Substitutions in a minibinder against a Lysobacter DUF4189 protein

This site on a DUF4189 domain-containing protein from Lysobacter posed a mixed chemical problem. Its strands offered aromatic rings and small alanines to cover, while its loops exposed backbone and polar groups that would need hydrogen-bond partners once water was displaced.

Target sequence: MRRYRRRFFLFLLCASTQASGEGKCPEGYYQAPGPEQGVINCLPRSTSTDNTEPQDGGPRWASRWGAIAFDYGVSNVGLGIAVASSSKRRAKSAALADCRAKGGLDCRVNLIYDNQCAVVIAATGYSRAHGGATTEIAAQRGMELCKAEGFDNCQVYYKACSLPEQIQ

Starting binder, with 65 residues in three helices: NKRKEAFLVLVPMTIFIQSMEEMDKPSGKKFLKALEEKLKKGEITPEEGQKLAQEYYEEYRKKQQ

In silico complex, binder last:
């Protein structure tokens, strides 16, 4: 499982327990190892281990969302930010809440993104958010667009990633 | 470091002013450019710059009414 850094979290999860294991979860679910939310979770069956297939206990990944909000109501707030949220709606709400907590009076979501990275490119009189597979890719694209619009001091103002999180 | 500090202050002002149609007009760009130069040179503080940006926006709104 070289694709996952904790390669083997897989080893430990090899299906072994699927069928034999758990009376604690409803039918169709298995007891996953504790993530940082720590506690044992009942997750839909799916195994991988060895490999398998399938319903193996191989690694499981959850989508993670970010959002960037701009404030248009006062001159000193700038960005409201959310990263690594569990849903689109949570990311949107958290970015707006962050913007308002900083004193924003007219906060609006500018970008919502999942399982990728985002940047804000800024120059004097220019601010735009862009997504991309890495912050470098997003920044390259954003910088090209900023320069193409004729701004001469284009810079990366903000960068972050909300990449899938391993939950098992 | 004054240059990075000026840029960090200017971005919220740019976003704030960006909501005005004047962001695409010479006067809005000219105002922000002058503000940037003053911040870089230390001729105004970030707080003074924010007040100037707010005043610019308020004058713009009066002209729209």
């Amino acid at each position: 499982m070289r694709r996952y850094r904790r390669r083997f979290f897989l080893f430990l999860l090899c299906a072994s327990t699927q069928a034999s294991g758990e009376g604690k979860c409803p039918e169709g679910y298995y007891q996953a190892p504790g993530p940082e939310q720590g506690v044992i979770n009942c997750l839909p069956r799916s195994t991988s281990t060895d490999n398998t297939e399938p319903q193996d206990g191989g690694p499981r990944w959850a989508s993670r969302w970010g959002a960037i909000a701009f404030d248009y109501g006062v001159s000193n707030v700038g960005l409201g930010i959310a990263v690594a949220s569990s849903s689109k709606r949570r990311a949107k709400s958290a970015a707006l809440a962050d913007c308002r907590a900083k004193g924003g009076l007219d906060c609006r979501v500018n970008l919502i993104y999942d399982n990728q990275c985002a940047v804000v490119i800024a120059a004097t009189g220019y601010s735009r958010a862009h997504g991309g597979a890495t912050t470098e890719i997003a920044a390259q694209r954003g910088m090209e667009l900023c320069k193409a619009e004729g701004f001469d001091n284009c810079q990366v103002y903000y960068k972050a990633c909300s990449l899938p999180e391993q939950i098992q | 470091n004054k240059r990075k500090e000026a840029f960090l202050v200017l971005v919220p002002m740019t976003i704030f002013i960006q909501s005005m149609e004047e962001m695409d007009k010479p006067s809005g760009k000219k105002f922000l450019k002058a503000l940037e130069e003053k911040l870089k040179k230390g001729e105004i503080t970030p707080e003074e710059g924010q007040k100037l940006a707010q005043e610019y926006y308020e004058e713009y709104r009066k002209k729209q009414q």

Nothing was measured at the bench; all structures and outcomes were computed. Each mutant was made from the running best and compared with it. Substituted residues always belong to the binder, and their contact partners to the target.

1. Tryptophan in place of Phe7, glycine in place of Ser19 and lysine in place of Arg61 ranked far higher than the start and became the running best. On helix 1, the larger ring kept target Gln155 and Tyr157, traded Ala122 for Ala123, Thr124 and Asn153, and hydrogen-bonded to Gln155. Gly19 largely let go of Tyr72, and position 61 had no lasting contact either way. Binder Leu32 and Tyr57 also gained contacts, so no single substitution could be credited.

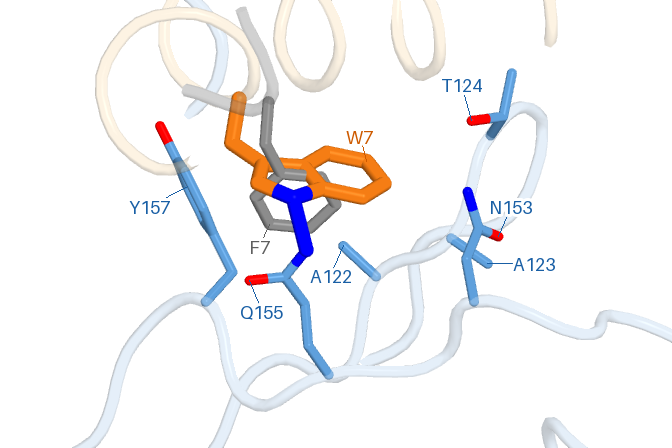
Tryptophan (orange) in place of Phe7 (gray), with target residues including Gln155 and Tyr157 in blue. Throughout, dashed lines are the polar contacts of just the one model drawn; the discussion ignores those that don't recur across predictions.

2. Methionine in place of Leu8, valine in place of Ile15 and glutamine in place of Glu36 ranked far lower. The mutant could not be placed reliably. Leu8 had only grazed the target, whereas Ile15 had nestled among Phe70, Tyr72, Gly78 and Ser127, and Glu36 had hydrogen-bonded to Thr124 and Asn153, making those two changes likelier causes.

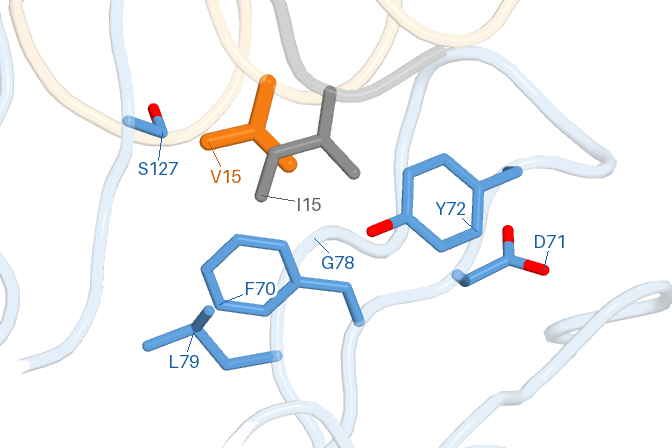
Valine in place of Ile15, overlaid on the earlier pose near target Phe70, Tyr72 and Gly78.

3. Phenylalanine in place of Trp7 and lysine in place of Tyr57 were predicted to improve binding, and both were carried forward. Phe7 regained target Ala122. On helix 3, Lys57 stayed against Val74 and exchanged tyrosine's hydrogen bond to the Gly73 backbone for bonds to the Ser75 backbone and Asn76. A flexible amine may have suited this loop, and tryptophan was evidently dispensable.

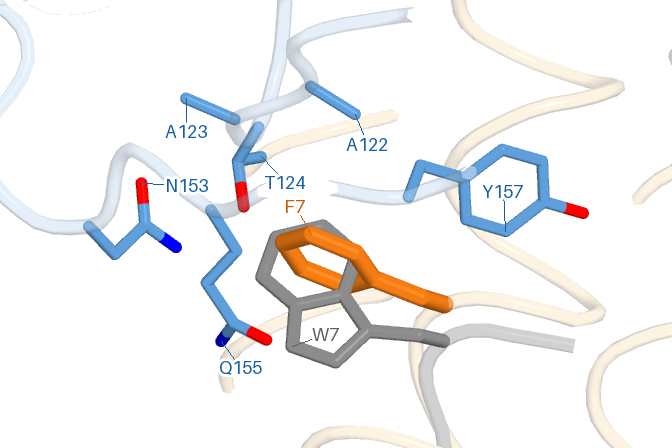
Phenylalanine in place of Trp7, beside target Ala122, Gln155 and Tyr157.

4. Glutamine in place of Glu36 and threonine in place of Gln50 were expected to hurt. On helix 2, the neutral amide kept the hydrogen bond to target Thr124 but lost the one to Asn153. Position 50's backbone hydrogen bond moved from Asn76 to Ser75. Either shift could have mattered.

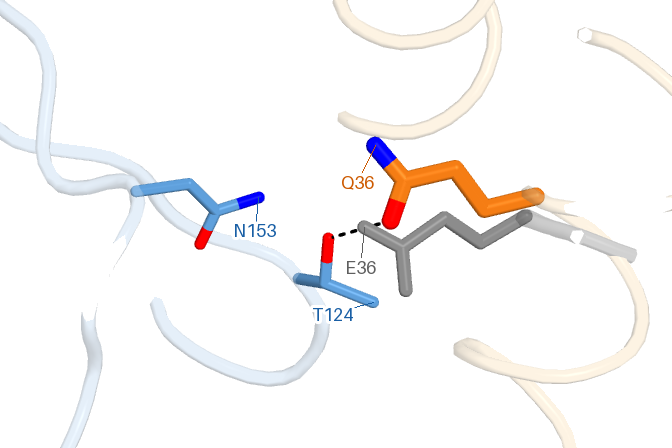
Glutamine in place of Glu36, with target Thr124 and Asn153.

5. With tyrosine in place of Phe7 and leucine in place of Ile15, the design was predicted to bind much more weakly. Tyr7 lost target Ala123, Leu15 added Ser127, and binder Gln18 lost its bond to the Ser127 backbone. These modest changes did not readily explain so large a drop.

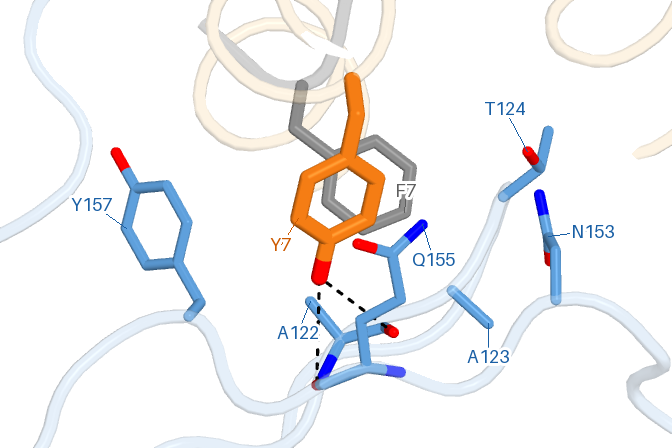
Tyrosine in place of Phe7, near target Ala122, Ala123 and Tyr157.

6. Glutamate in place of Arg3, glutamine in place of Thr14 and threonine in place of Ala53 ranked lower. Gln14 added hydrogen bonds to target Ala123, Tyr126 and Ser127, and Thr53 added one to Asn76. However, position 14 stopped packing against Tyr126, and Glu3 drew back from Gln155. The new bonds may not have repaid the cost of shedding water.

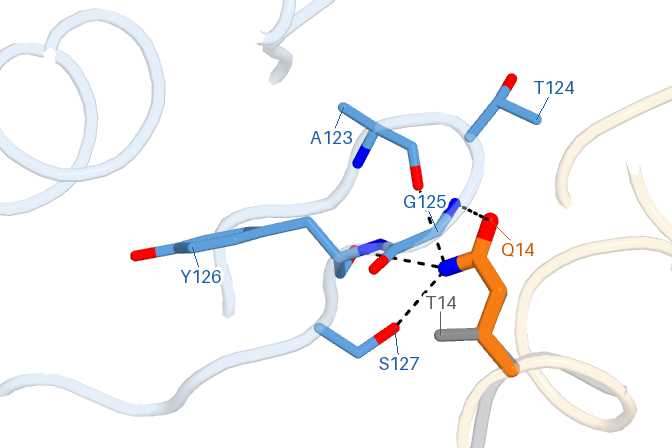
Glutamine in place of Thr14, along target Ala123 to Ser127.

7. Glutamate in place of Thr14 and tyrosine in place of Lys57 were predicted to impair binding severely. No dependable complex emerged. Tyr57 had been tolerated earlier, so suspicion fell on Glu14, whose carboxylate could not donate a hydrogen bond to the target's Gly125 backbone as a hydroxyl could.

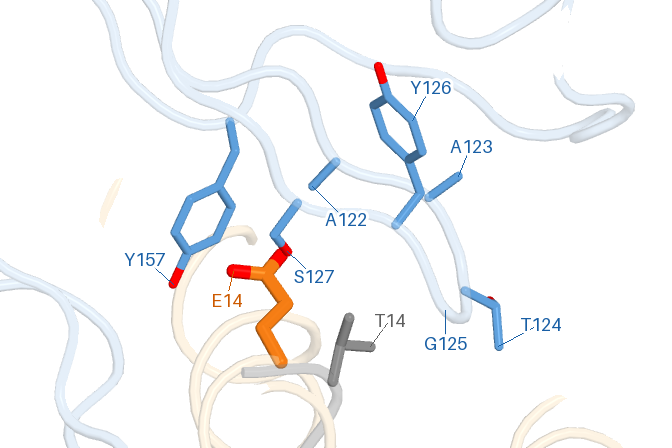
Glutamate in place of Thr14, overlaid on the earlier pose near target Gly125 and Tyr126.

8. Lysine in place of Pro12, glycine in place of Thr14 and leucine in place of Gln50 ranked far lower. Pro12 had rested on target Asn76 to Gly78, Thr14 on Gly125 and Tyr126, and Gln50 on Asn76. With all three altered and the new arrangement uncertain, the cause could not be isolated.

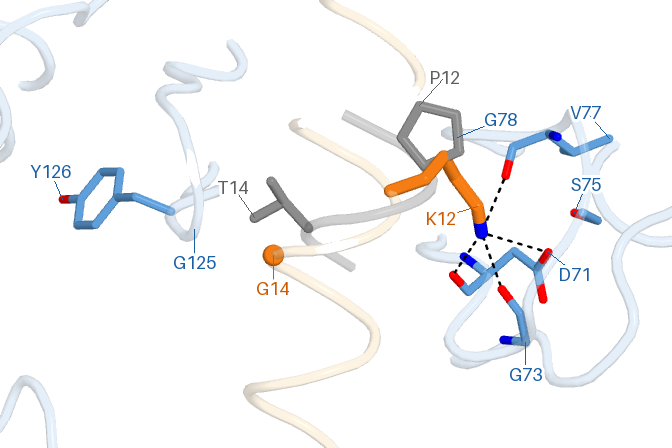
Lysine in place of Pro12 and glycine in place of Thr14, with target Val77, Gly78, Gly125 and Tyr126.

9. Serine in place of Thr14 and leucine in place of Phe16 gave what was expected to be a weaker binder. Serine kept the bond to the target's Gly125 backbone but lost Tyr126, perhaps for want of threonine's methyl group. Leu16 touched more of the Gly73 to Ser75 loop, while binder Lys57 slipped off Val74.

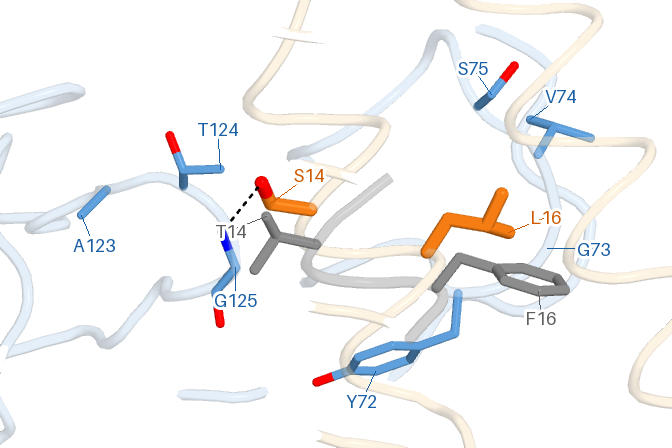
Serine in place of Thr14 and leucine in place of Phe16, near target Gly73, Val74 and Gly125.

10. Glycine in place of Gln50 and arginine in place of Gln54 were expected to hurt considerably. Gly50 gave up both packing and hydrogen bonding with target Asn76, and Arg54 found no consistent partner. Glycine may also have loosened helix 3.

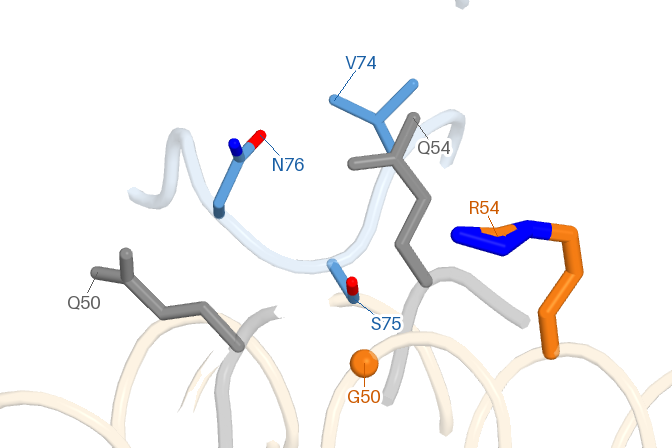
Glycine in place of Gln50 and arginine in place of Gln54, by target Val74 to Asn76.

11. Glutamate in place of Gly19 and lysine in place of Glu58 left the ranking essentially unchanged and were not kept. Glu19 lay against target Tyr72 and formed a salt bridge with Arg108, while position 58 still touched Val74. If exposed to water, that ion pair may have been worth little.

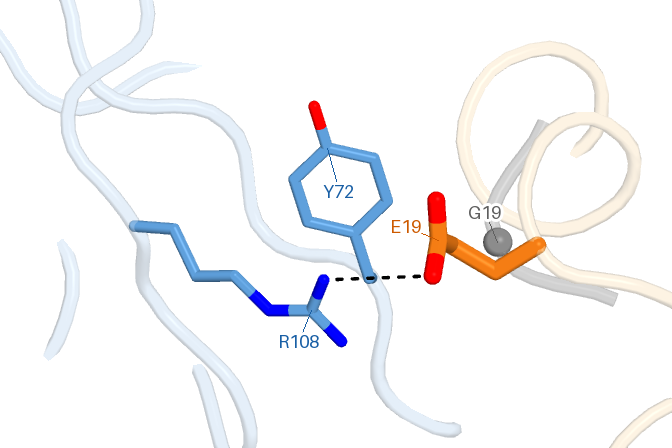
Glutamate in place of Gly19, with target Tyr72 and Arg108.

12. Much weaker binding was predicted for leucine in place of Phe7, glycine in place of Ile15 and arginine in place of Lys57. The mutant had no trustworthy placement. Removing the side chain that covered target Phe70 and Tyr72 was a plausible cause, though the other substitutions also altered contact residues.

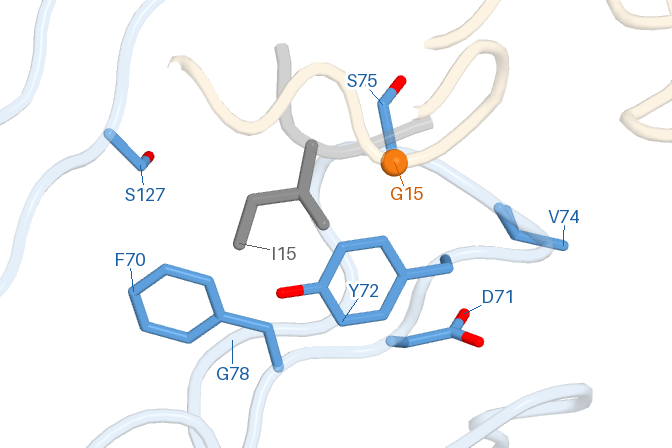
Glycine in place of Ile15, near target Phe70, Tyr72 and Gly78.

13. Tryptophan in place of Val11, histidine in place of Leu32 and glutamine in place of Glu36 ranked far lower. The binding geometry was unresolved. Tryptophan may have crowded target Tyr157, where valine had fitted, and both helix 2 residues that leaned on Thr124 had changed too.

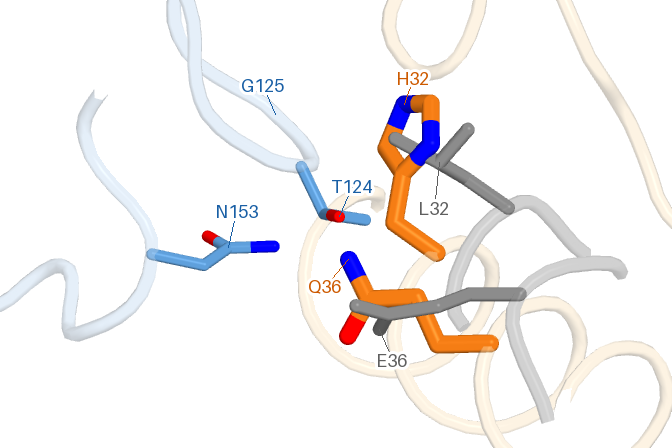
Glutamine in place of Glu36 and histidine in place of Leu32, overlaid on the earlier pose by target Thr124 and Asn153.

14. Serine in place of Gln50 and isoleucine in place of Gln54 were predicted to impair binding greatly. Ser50 bonded to target Ser75 instead of Asn76, and Ile54 merely brushed Ser75. Binder Phe7, Leu32 and Lys57 each lost a contact, suggesting a shift across the interface.

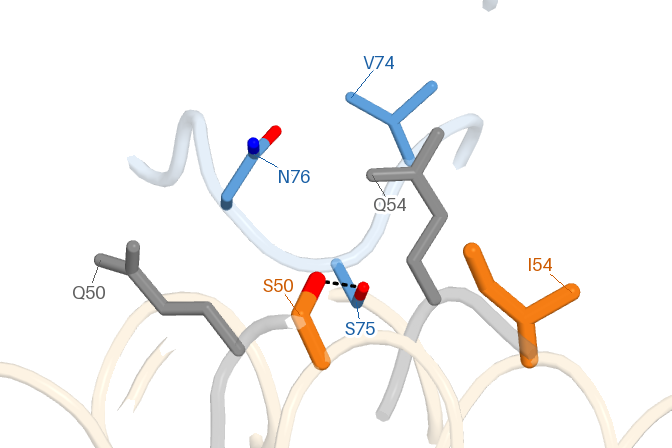
Serine in place of Gln50 and isoleucine in place of Gln54, beside target Val74 to Asn76.

15. Methionine in place of Leu8, leucine in place of Glu36 and leucine in place of Ala53 ranked far lower. No convincing complex was obtained. Leucine could not reproduce glutamate's hydrogen bonds to target Thr124 and Asn153, and extra bulk at position 53 may have crowded Asn76.

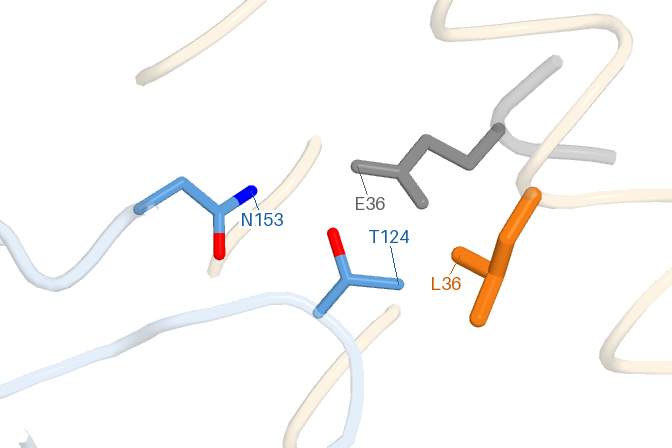
Leucine in place of Glu36, overlaid on the earlier pose with target Thr124 and Asn153.

16. With glycine in place of Phe16 and threonine in place of Gln50, the mutant was expected to be a far weaker binder. Both positions, formerly against target Gly73 and Asn76 respectively, now only skimmed the loop, and binder Lys57 lost its bond to Ser75. The hold on this loop had apparently slackened.

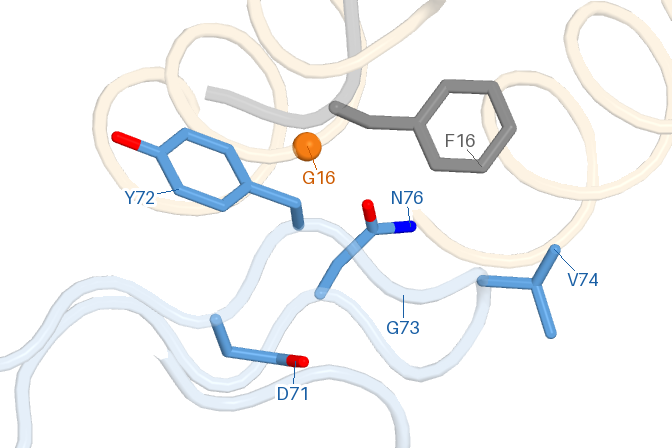
Glycine in place of Phe16, near target Tyr72, Gly73 and Val74.

17. Aspartate in place of Leu8 and lysine in place of Pro12 were expected to help, and this mutant became the running best. Asp8 packed against and hydrogen-bonded to target Tyr157, which leucine had scarcely reached. Lys12 kept proline's contacts with Asn76, Val77 and Gly78, while binder Val11 gained Ala122. Pairing a carboxylate with the tyrosine hydroxyl was a reasonable explanation, but neither substitution was tested alone.

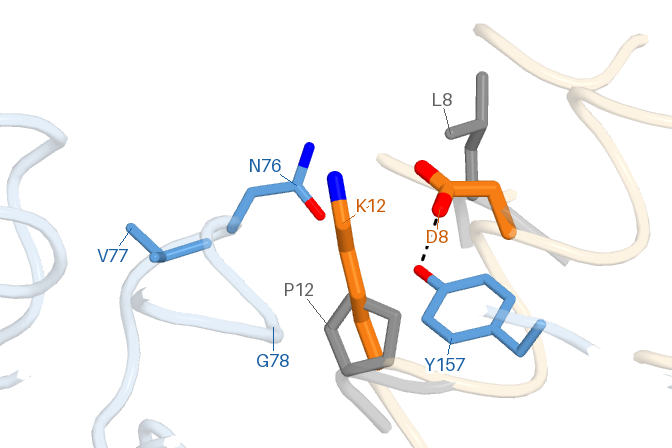
Lysine in place of Pro12 and aspartate in place of Leu8, with target Asn76 to Gly78 and Tyr157.

Mutant 17 was the best overall and ranked far above the start, from which it differed by Asp8, Lys12, Gly19, Lys57 and Lys61.

Final sequence: NKRKEAFDVLVKMTIFIQGMEEMDKPSGKKFLKALEEKLKKGEITPEEGQKLAQEYKEEYKKKQQ

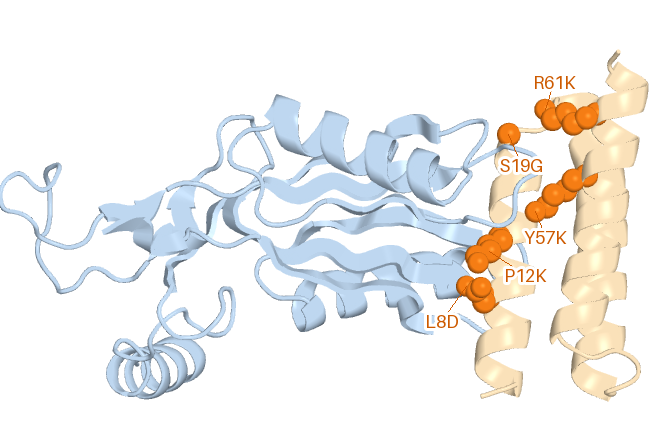
The final complex, with the target pale blue, the binder pale orange and side chains that differ from the start as orange spheres.

The predictions favored an interface carried mainly by binder helix 1. It had phenylalanine at 7 against target Ala122 and Tyr157, a hydrogen-bond acceptor at 8 (tested only alongside Lys12), compact valine at 11, threonine at 14 against Gly125 and Tyr126, isoleucine at 15 against Phe70 and Tyr72, and phenylalanine at 16 over Gly73. From the other helices, they favored Leu32 and Glu36 at target Thr124, and the long polar side chains of Gln50 and Lys57 along the target's Val74 to Asn76 loop.

They disfavored mutants that put glycine at 14, 15, 16 or 50, or otherwise replaced Thr14, Ile15, Glu36 or Gln50, even conservatively. Extra hydrogen bonds or a salt bridge did not guarantee a higher rank. Because substitutions always came in groups, each single-position preference remained an inference.